A cysteine near the end of a surface helix marked the binding site on this bacterial O-methyltransferase. Beside it ran a short loop, and a neighboring helix offered a patch of leucine and proline edged by a glutamate.

Target sequence: MLPTSLKALLKELETLGVNHDAAPANRARRLLNITHDTGEFLAVLVRAMGARRVLEIGTSNGYSTLWLADAAQGINGSVTTVELSADKVAMARENFARACLQDRIVQVEGQAADFLASSADESFDLIFLDSERSAYLGWLPQIERILRPGGLIVVDNATSHAQELAPFMQALRCASGWSTSLVPVGKGEFLATKH

Starting binder, 92 residues: GKYLRYYIGRRRSRRLFTKEEMKGYEFYYLVFDYLVTHEMRAQGLKLSPEQEKELKKKISMVAEGAADVILTDDEIREIFREFIELVKEMLA

Predicted structure:
């Protein structure tokens, strides 16, 4: 059960994100929040697999990060979240503080590729990709390196943005050493576990 | 292999791709580049810089030949297996 104050904040961010992204003026700067049921799904994955070391690429306003961090807190873990936009980093920081989850979240402002390259081998249990989808295949060698064996990649928007994700999903479906599933929750969650 | 030979032979003699053919080329180049590199690493297969340049050229040629085709997962797997056999022949 989520704390009452966290539920209220999540609802607030859900409403704000939907209204923001629906406005034509904001099309180029969409927040692209995950759906509520995707948040619940991620929380179950974190708890069920014991993912104490979670990496999120693409913080936005921190909505998905709050789901991940609440679940991680429950298993004595933490979330590292990477975001390029200083404005979004600041917005997310406020939301993390409002949720009292800031001690479970490491915010990294910068380029995803730089963070991935600087990360240690097998240092993450779960990697959530919610960022520039066309870049994911290029990142995959470093994602594979930093993900522990038996770890999990989760990719949001796998149905709604299937065309943009097609090279990434195709590569993982066809590669040896990965097991994959496209799960029809929210806007589609593509799962890949490293053997 | 017959898959590599077939798709290399399908290359168009055009100087320009259509927009859709360019998307198909880019898609298959990225997919095969990743799959072959990933499998080479998994099997401990290391190429010289010259051999790697030859491999990338072959990947490009196959991607060109497949640019207007929708390949199945099984066809993609067969093609990348043939690339791995090519790598092993280069190293022999």
């Amino acid at each position: 059960m989520l704390p009452t104050s966290l539920k209220a904040l999540l609802k607030e961010l859900e409403t704000l994100g939907v209204n923001h992204d629906a406005a034509p003026a904001n099309r180029a700067r969409r927040l692209l929040n995950i759906t509520h049921d995707t948040g619940e799904f991620l929380a179950v994955l974190v708890r069920a697999m014991g993912a104490r070391r979670v990496l999120e690429i693409g913080t936005s306003n921190g909505y998905s990060t709050l789901w991940l961090a609440d679940a991680a807190q429950g298993i004595n873990g933490s979330v590292t979240t990477v975001e390029l936009s200083a404005d979004k980093v600041a917005m997310a920081r406020e939301n993390f503080a409002r949720a009292c989850l800031q001690d479970r979240i490491v915010q990294v402002e910068g380029q995803a590729a730089d963070f991935l390259a600087s990360s240690a081998d097998e240092s993450f249990d779960l990697i959530f990709l919610d960022s520039e989808r066309s870049a994911y295949l290029g990142w995959l060698p470093q994602i594979e390196r930093i993900l522990r064996p038996g770890g999990l990649i989760v990719v949001d928007n796998a149905t709604s943005h299937a065309q943009e994700l097609a090279p990434f999903m195709q590569a993982l479906r066809c590669a040896s050493g990965w097991s994959t599933s496209l799960v029809p929750v929210g806007k589609g969650e593509f799962l890949a576990t490293k053997h | 292999g017959k898959y590599l030979r077939y798709y290399i032979g399908r290359r168009r003699s055009r100087r320009l791709f259509t927009k859709e053919e360019m998307k198909g080329y880019e898609f298959y180049y990225l997919v095969f580049d990743y799959l072959v590199t990933h499998e080479m690493r998994a099997q401990g297969l290391k190429l010289s810089p010259e051999q790697e340049k030859e491999l990338k050229k072959k990947i490009s040629m196959v991607a060109e030949g497949a640019a207007d085709v929708i390949l199945t997962d099984d066809e993609i797997r067969e093609i990348f297996r043939e690339f791995i056999e090519l790598v092993k022949e280069m190293l022999a």

The binder met the site with its second and fourth helices. Helix 2 reached from target P167 across L137, L140 and P141 to E144 and S176, while helix 4 lay against Q170, R173 and the cysteine, C174. All structures and effects on binding described here came from computation, with none measured experimentally. Each design made one change to the incumbent, the best design up to that point, and was compared with it.

## Design 1: Y34N

Y34N, in binder helix 2, caused a large predicted loss. The tyrosine had rested against target L137, L140, P141 and A171 and hydrogen-bonded to E144. With asparagine, the binder could not be placed reliably, perhaps because a small polar amide suited this nonpolar patch poorly. The starting design remained the incumbent.

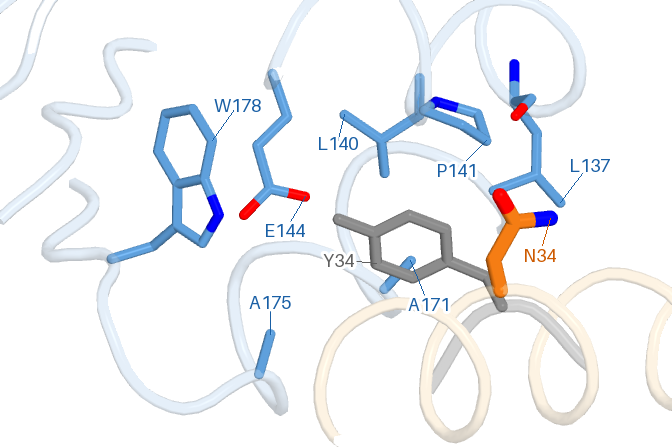
Binder Y34N, with the old side chain gray, the new one orange, and target residues including L137, L140, P141 and E144 blue. Each close-up shows one of several predicted models, with close polar atoms joined by dashes; a bond that most other predictions lack is treated as absent in the text.

## Design 2: I76F

Predicted affinity was essentially unchanged by I76F in helix 4. Phenylalanine lay against target Q170 and C174 as isoleucine had, while binder D73 lost its contact with C174. The larger ring reached no new partner, and isoleucine stayed.

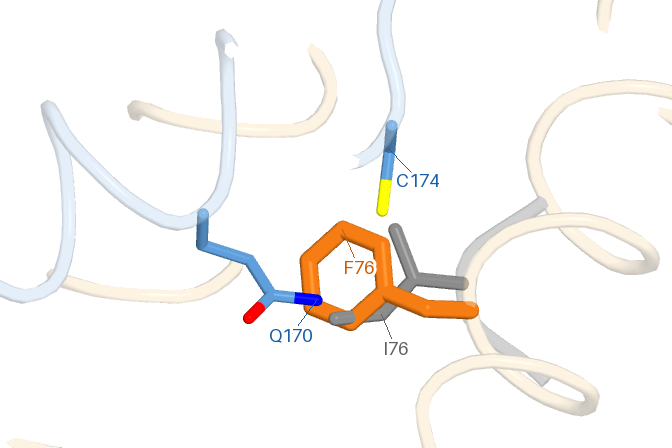
Binder I76F beside target Q170 and C174.

## Design 3: R77I

With R77I, the modelled interaction became much weaker. Arginine had extended from helix 4 to touch target C174 and hydrogen-bond to the backbone of R173. The variant had no dependable bound structure, so the cause was uncertain: either the loss of those contacts or a beta-branched residue in the helix could have contributed. Arginine was retained.

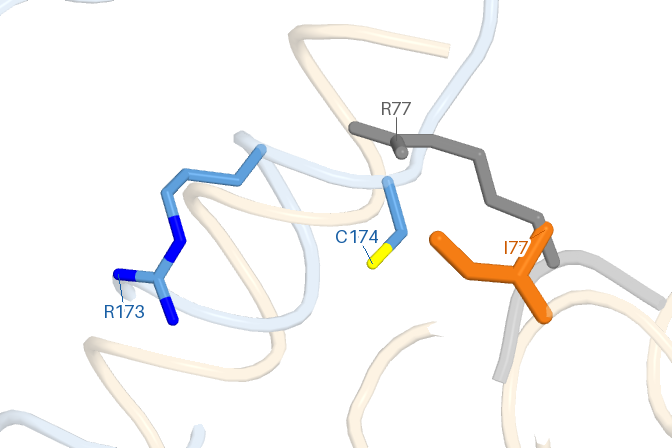
Binder R77I, laid onto the earlier design's pose, near target R173 and C174.

## Design 4: A42L

A42L, in helix 2, produced a predicted gain. Alanine had made no consistent contact with the target, whereas leucine reached S176 in the target loop. The longer side chain probably covered surface that a methyl group could not. This design became the incumbent.

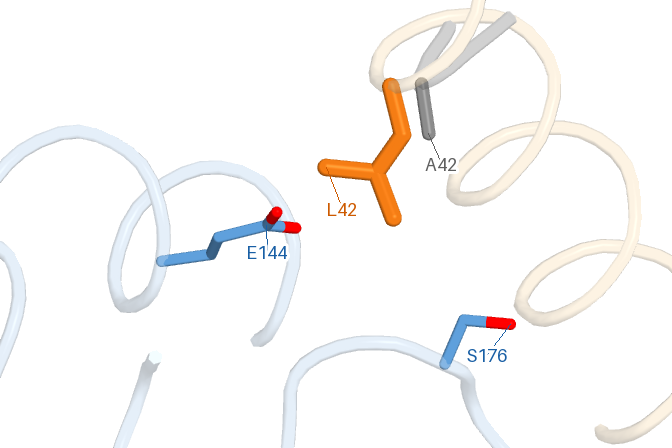
Binder A42L with target E144 and S176.

## Design 5: R77Y

R77Y left predicted affinity about level. Tyrosine gave up the hydrogen bond to the backbone of target R173 and only grazed C174. Arginine's contacts thus appeared dispensable, which made isoleucine's shape the likelier explanation for Design 3. The change was not adopted.

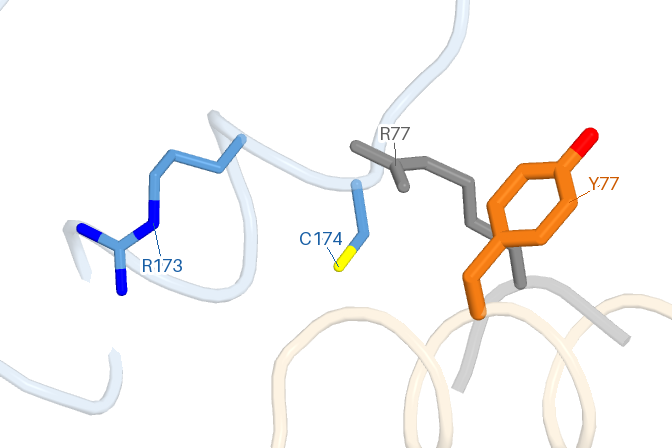
Binder R77Y next to target R173 and C174.

## Design 6: D73E

The modelled interaction held steady with D73E in helix 4. Glutamate kept the salt bridge to target R173 and the contact with C174, but exchanged the hydrogen bond to Q170 for packing against R173. Elsewhere, binder Y34 gained contact with target A171. These differences seemed to balance, and aspartate stayed.

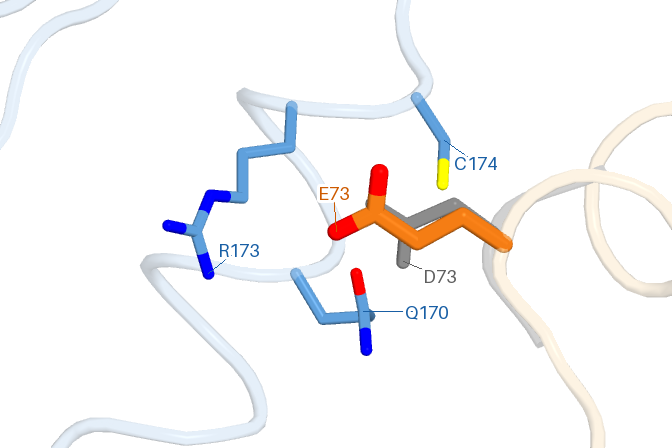
Binder D73E among target Q170, R173 and C174.

## Design 7: F80K

Predicted affinity increased greatly with F80K in helix 4. Phenylalanine had only brushed target C174 and S176, but lysine hydrogen-bonded to S176 and to the backbone of C174. Backbone carbonyls at a helix end often lack partners, so a flexible donor plausibly suited this spot better than a ring. Binder V31 and Y34 also gained contacts with target Q170 and A171, respectively. The new incumbent carried A42L and F80K.

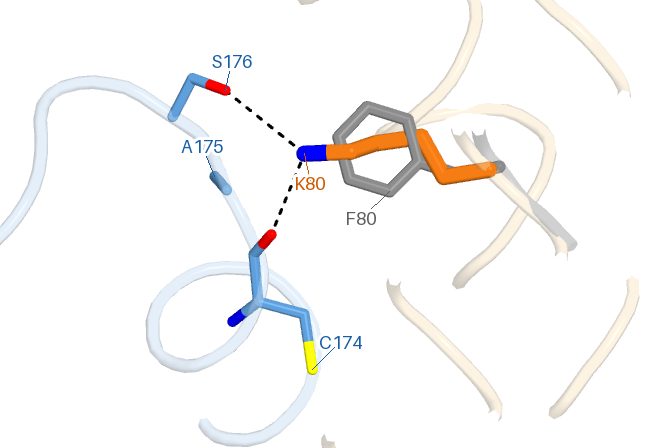
Binder F80K beside target C174, A175 and S176.

## Design 8: L35A

L35A, in helix 2, brought a large predicted loss. Leucine had nestled against target A171, C174 and A175, while alanine held no lasting contact. Binder V31 and Y34 also lost their contacts with target Q170 and A171. New contacts from binder L30 to target L137 and from binder Y34 to target W178 apparently could not repay the missing packing. Leucine was kept.

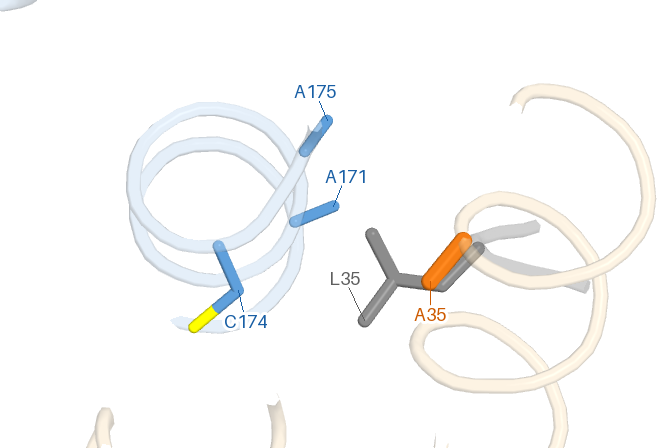
Binder L35A facing target A171, C174 and A175.

## Design 9: R77P

R77P sharply decreased predicted affinity. Proline kept none of arginine's contacts, binder D73 no longer touched target C174, and binder K80 lost its hydrogen bonds to C174 and S176. Proline lacks the backbone hydrogen that helps hold a helix together, so it may have distorted helix 4. The incumbent stood.

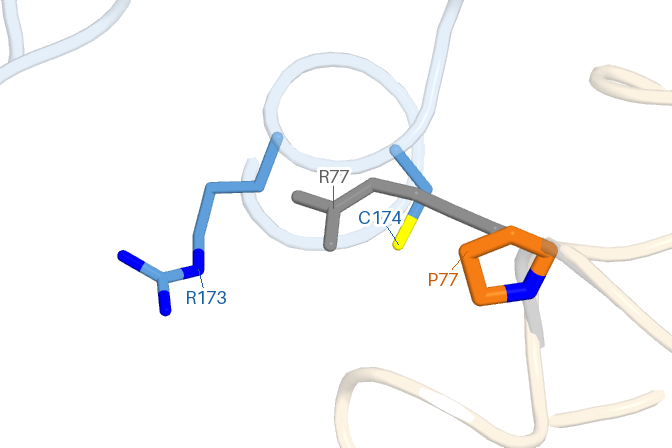
Binder R77P near target R173 and C174.

## Design 10: Y34W

Y34W gave neither a predicted gain nor a loss. Tryptophan still covered target L137, L140 and A171 and added A175, but relinquished P141 and the hydrogen bond to E144. Binder H38 also lost its bond to the backbone of target S176. A different aromatic surface seemed an adequate substitute, though tyrosine remained in the incumbent.

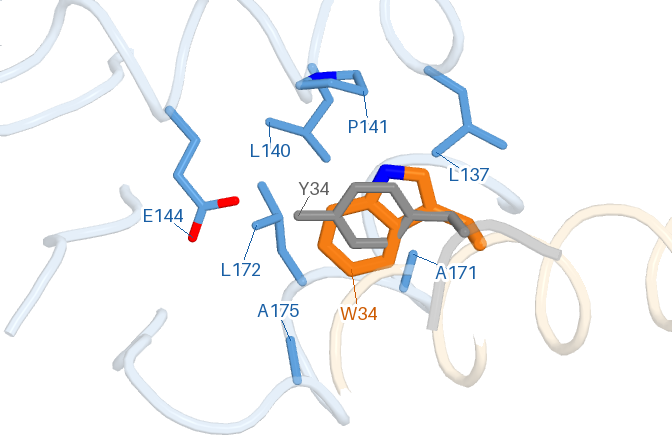
Binder Y34W with target residues including L137, L140, A171 and A175.

## Design 11: D73Q

After D73Q, the modelled interaction was about as strong as before. Neutral glutamine lay against target R173 and C174 without the salt bridge or the hydrogen bond to Q170, suggesting that the charge was not essential. Binder L30 gained contact with target P167, while binder V31 lost target Q170 and binder K80 lost its bond to the C174 backbone. The change was set aside.

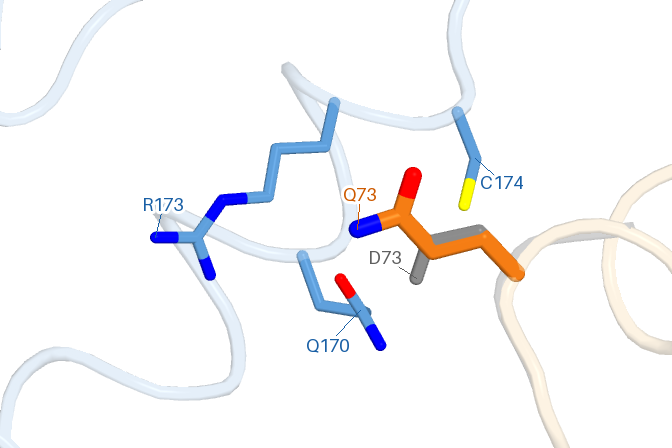
Binder D73Q beside target Q170, R173 and C174.

## Design 12: Y34V

Y34V made little difference to predicted affinity. Of tyrosine's target partners, valine retained only L137, and the contacts did not explain why this cost so little. Taken with the tryptophan and asparagine designs, the result suggested that nonpolar character mattered more than size here. Tyrosine again stayed.

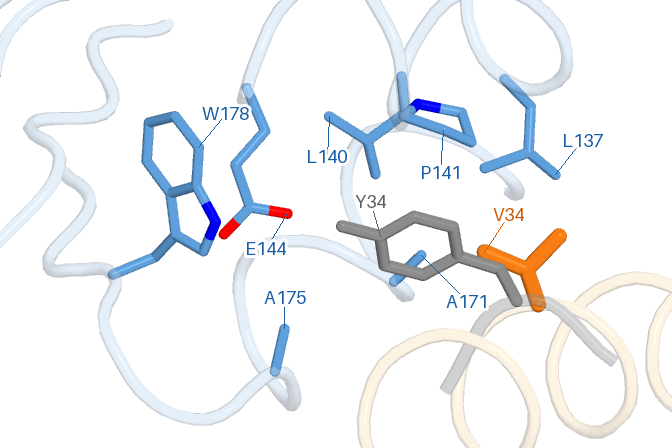
Binder Y34V with target residues including L137, L140, P141 and E144.

## Design 13: L35Y

The modelled interaction grew far weaker with L35Y. No trustworthy placement of the binder emerged, but the space leucine had filled against target A171, C174 and A175 may have been too tight for tyrosine. Since alanine had also fared badly, the position appeared to need an intermediate size. The incumbent kept leucine.

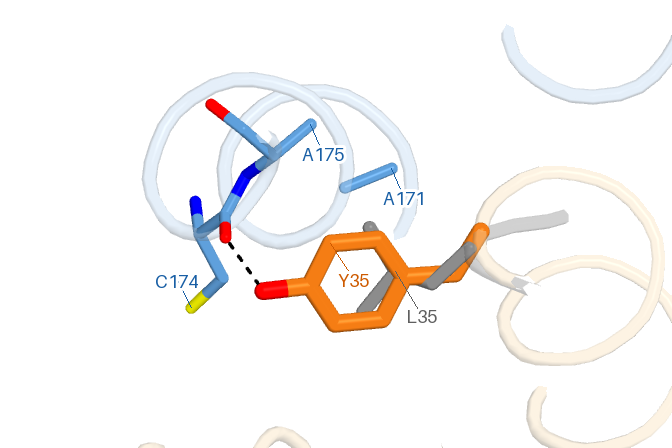
Binder L35Y near target A171, C174 and A175.

## Design 14: V31M

V31M, in helix 2, increased predicted affinity. Valine had touched target P167 and Q170, whereas methionine touched P167 and A171. Neighboring contacts shifted too: binder F27 left target A166 and Q170 for L137, binder L30 gained target L137 and G138, and binder Y34 lost L137. The flexible, unbranched side chain may have let this stretch of helix settle more favorably. V31M joined the incumbent.

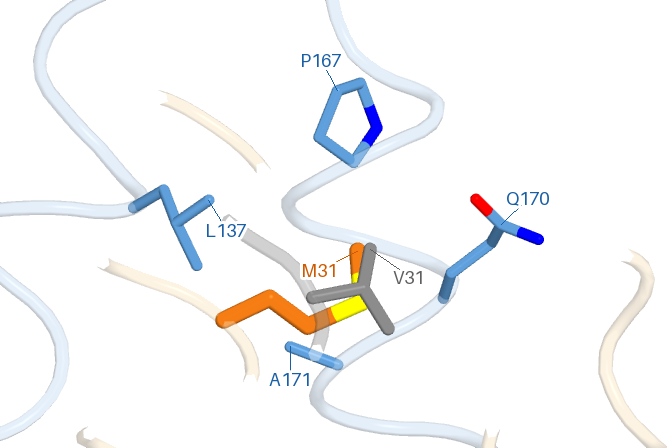
Binder V31M among target L137, P167, Q170 and A171.

## Design 15: M31I

A predicted loss followed M31I. Isoleucine contacted target P167 and Q170, as valine had, and the shifts at binder F27, L30 and Y34 were reversed. Isoleucine resembles methionine in size but is beta-branched like valine, so reach and shape probably counted for more than bulk. Methionine was retained.

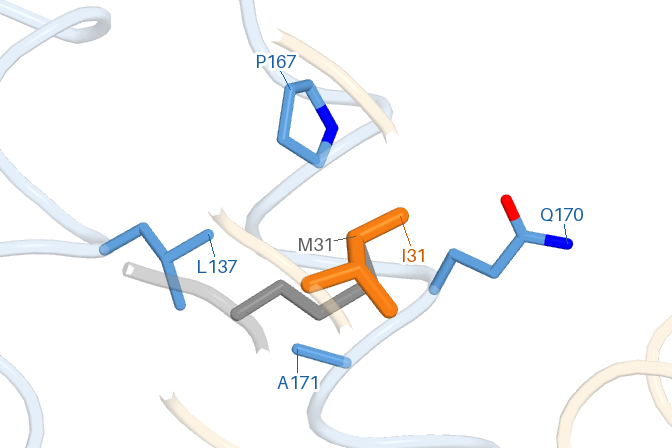
Binder M31I with target L137, P167, Q170 and A171.

## Design 16: F27N

F27N, in helix 2, strengthened the modelled interaction. Phenylalanine had lain against target L137 and P167, and asparagine kept only P167. The contacts did not account for the improvement. This design became the incumbent.

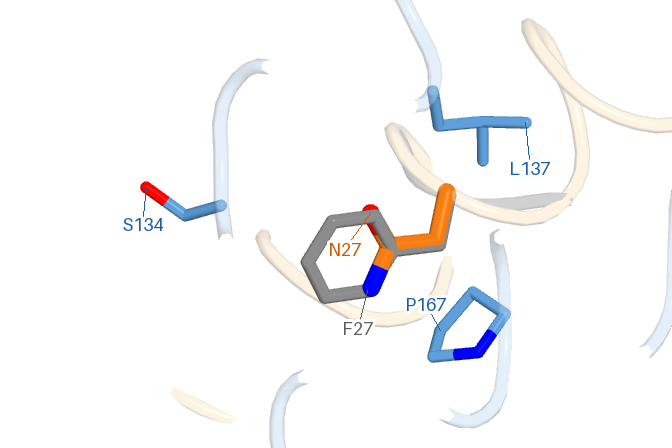
Binder F27N near target S134, L137 and P167.

## What the predictions favored

The best design overall carried F27N, V31M, A42L and F80K. It showed a large predicted gain over the start, and its interface was modelled with confidence.

Final sequence: GKYLRYYIGRRRSRRLFTKEEMKGYENYYLMFDYLVTHEMRLQGLKLSPEQEKELKKKISMVAEGAADVILTDDEIREIKREFIELVKEMLA

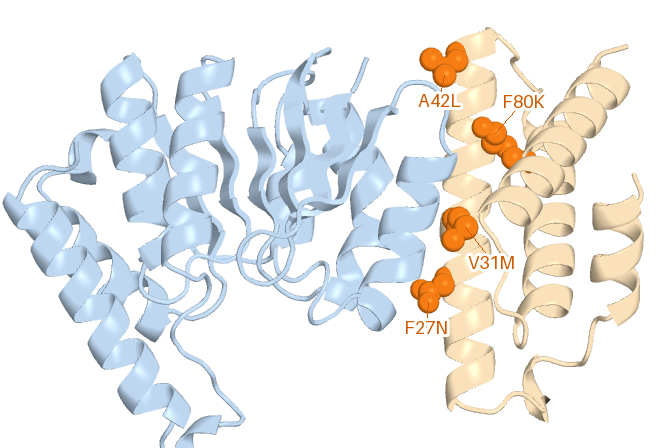
The final complex, with the target pale blue, the binder pale orange, and side chains that differ from the start as orange spheres.

On binder helix 2, the predictions favored a well-fitted nonpolar center: leucine at 35 against target A171, C174 and A175, methionine at 31 against P167 and A171, and an aromatic or aliphatic residue at 34 facing the L137 and L140 patch. At the edges, they preferred leucine to alanine at 42 and asparagine to phenylalanine at 27. Binder H38, E39 and R41 supplied polar contacts to target E144 or S176, although their importance was not tested.

On helix 4, the clearest preference was for lysine at 80, a hydrogen-bond donor within reach of the target C174 backbone. Positions 73 and 76 tolerated the alternatives tried, and 77 accepted arginine or tyrosine. The predictions argued against a small polar residue at 34, a much smaller or larger one at 35, beta-branching at 31, and isoleucine or proline at 77.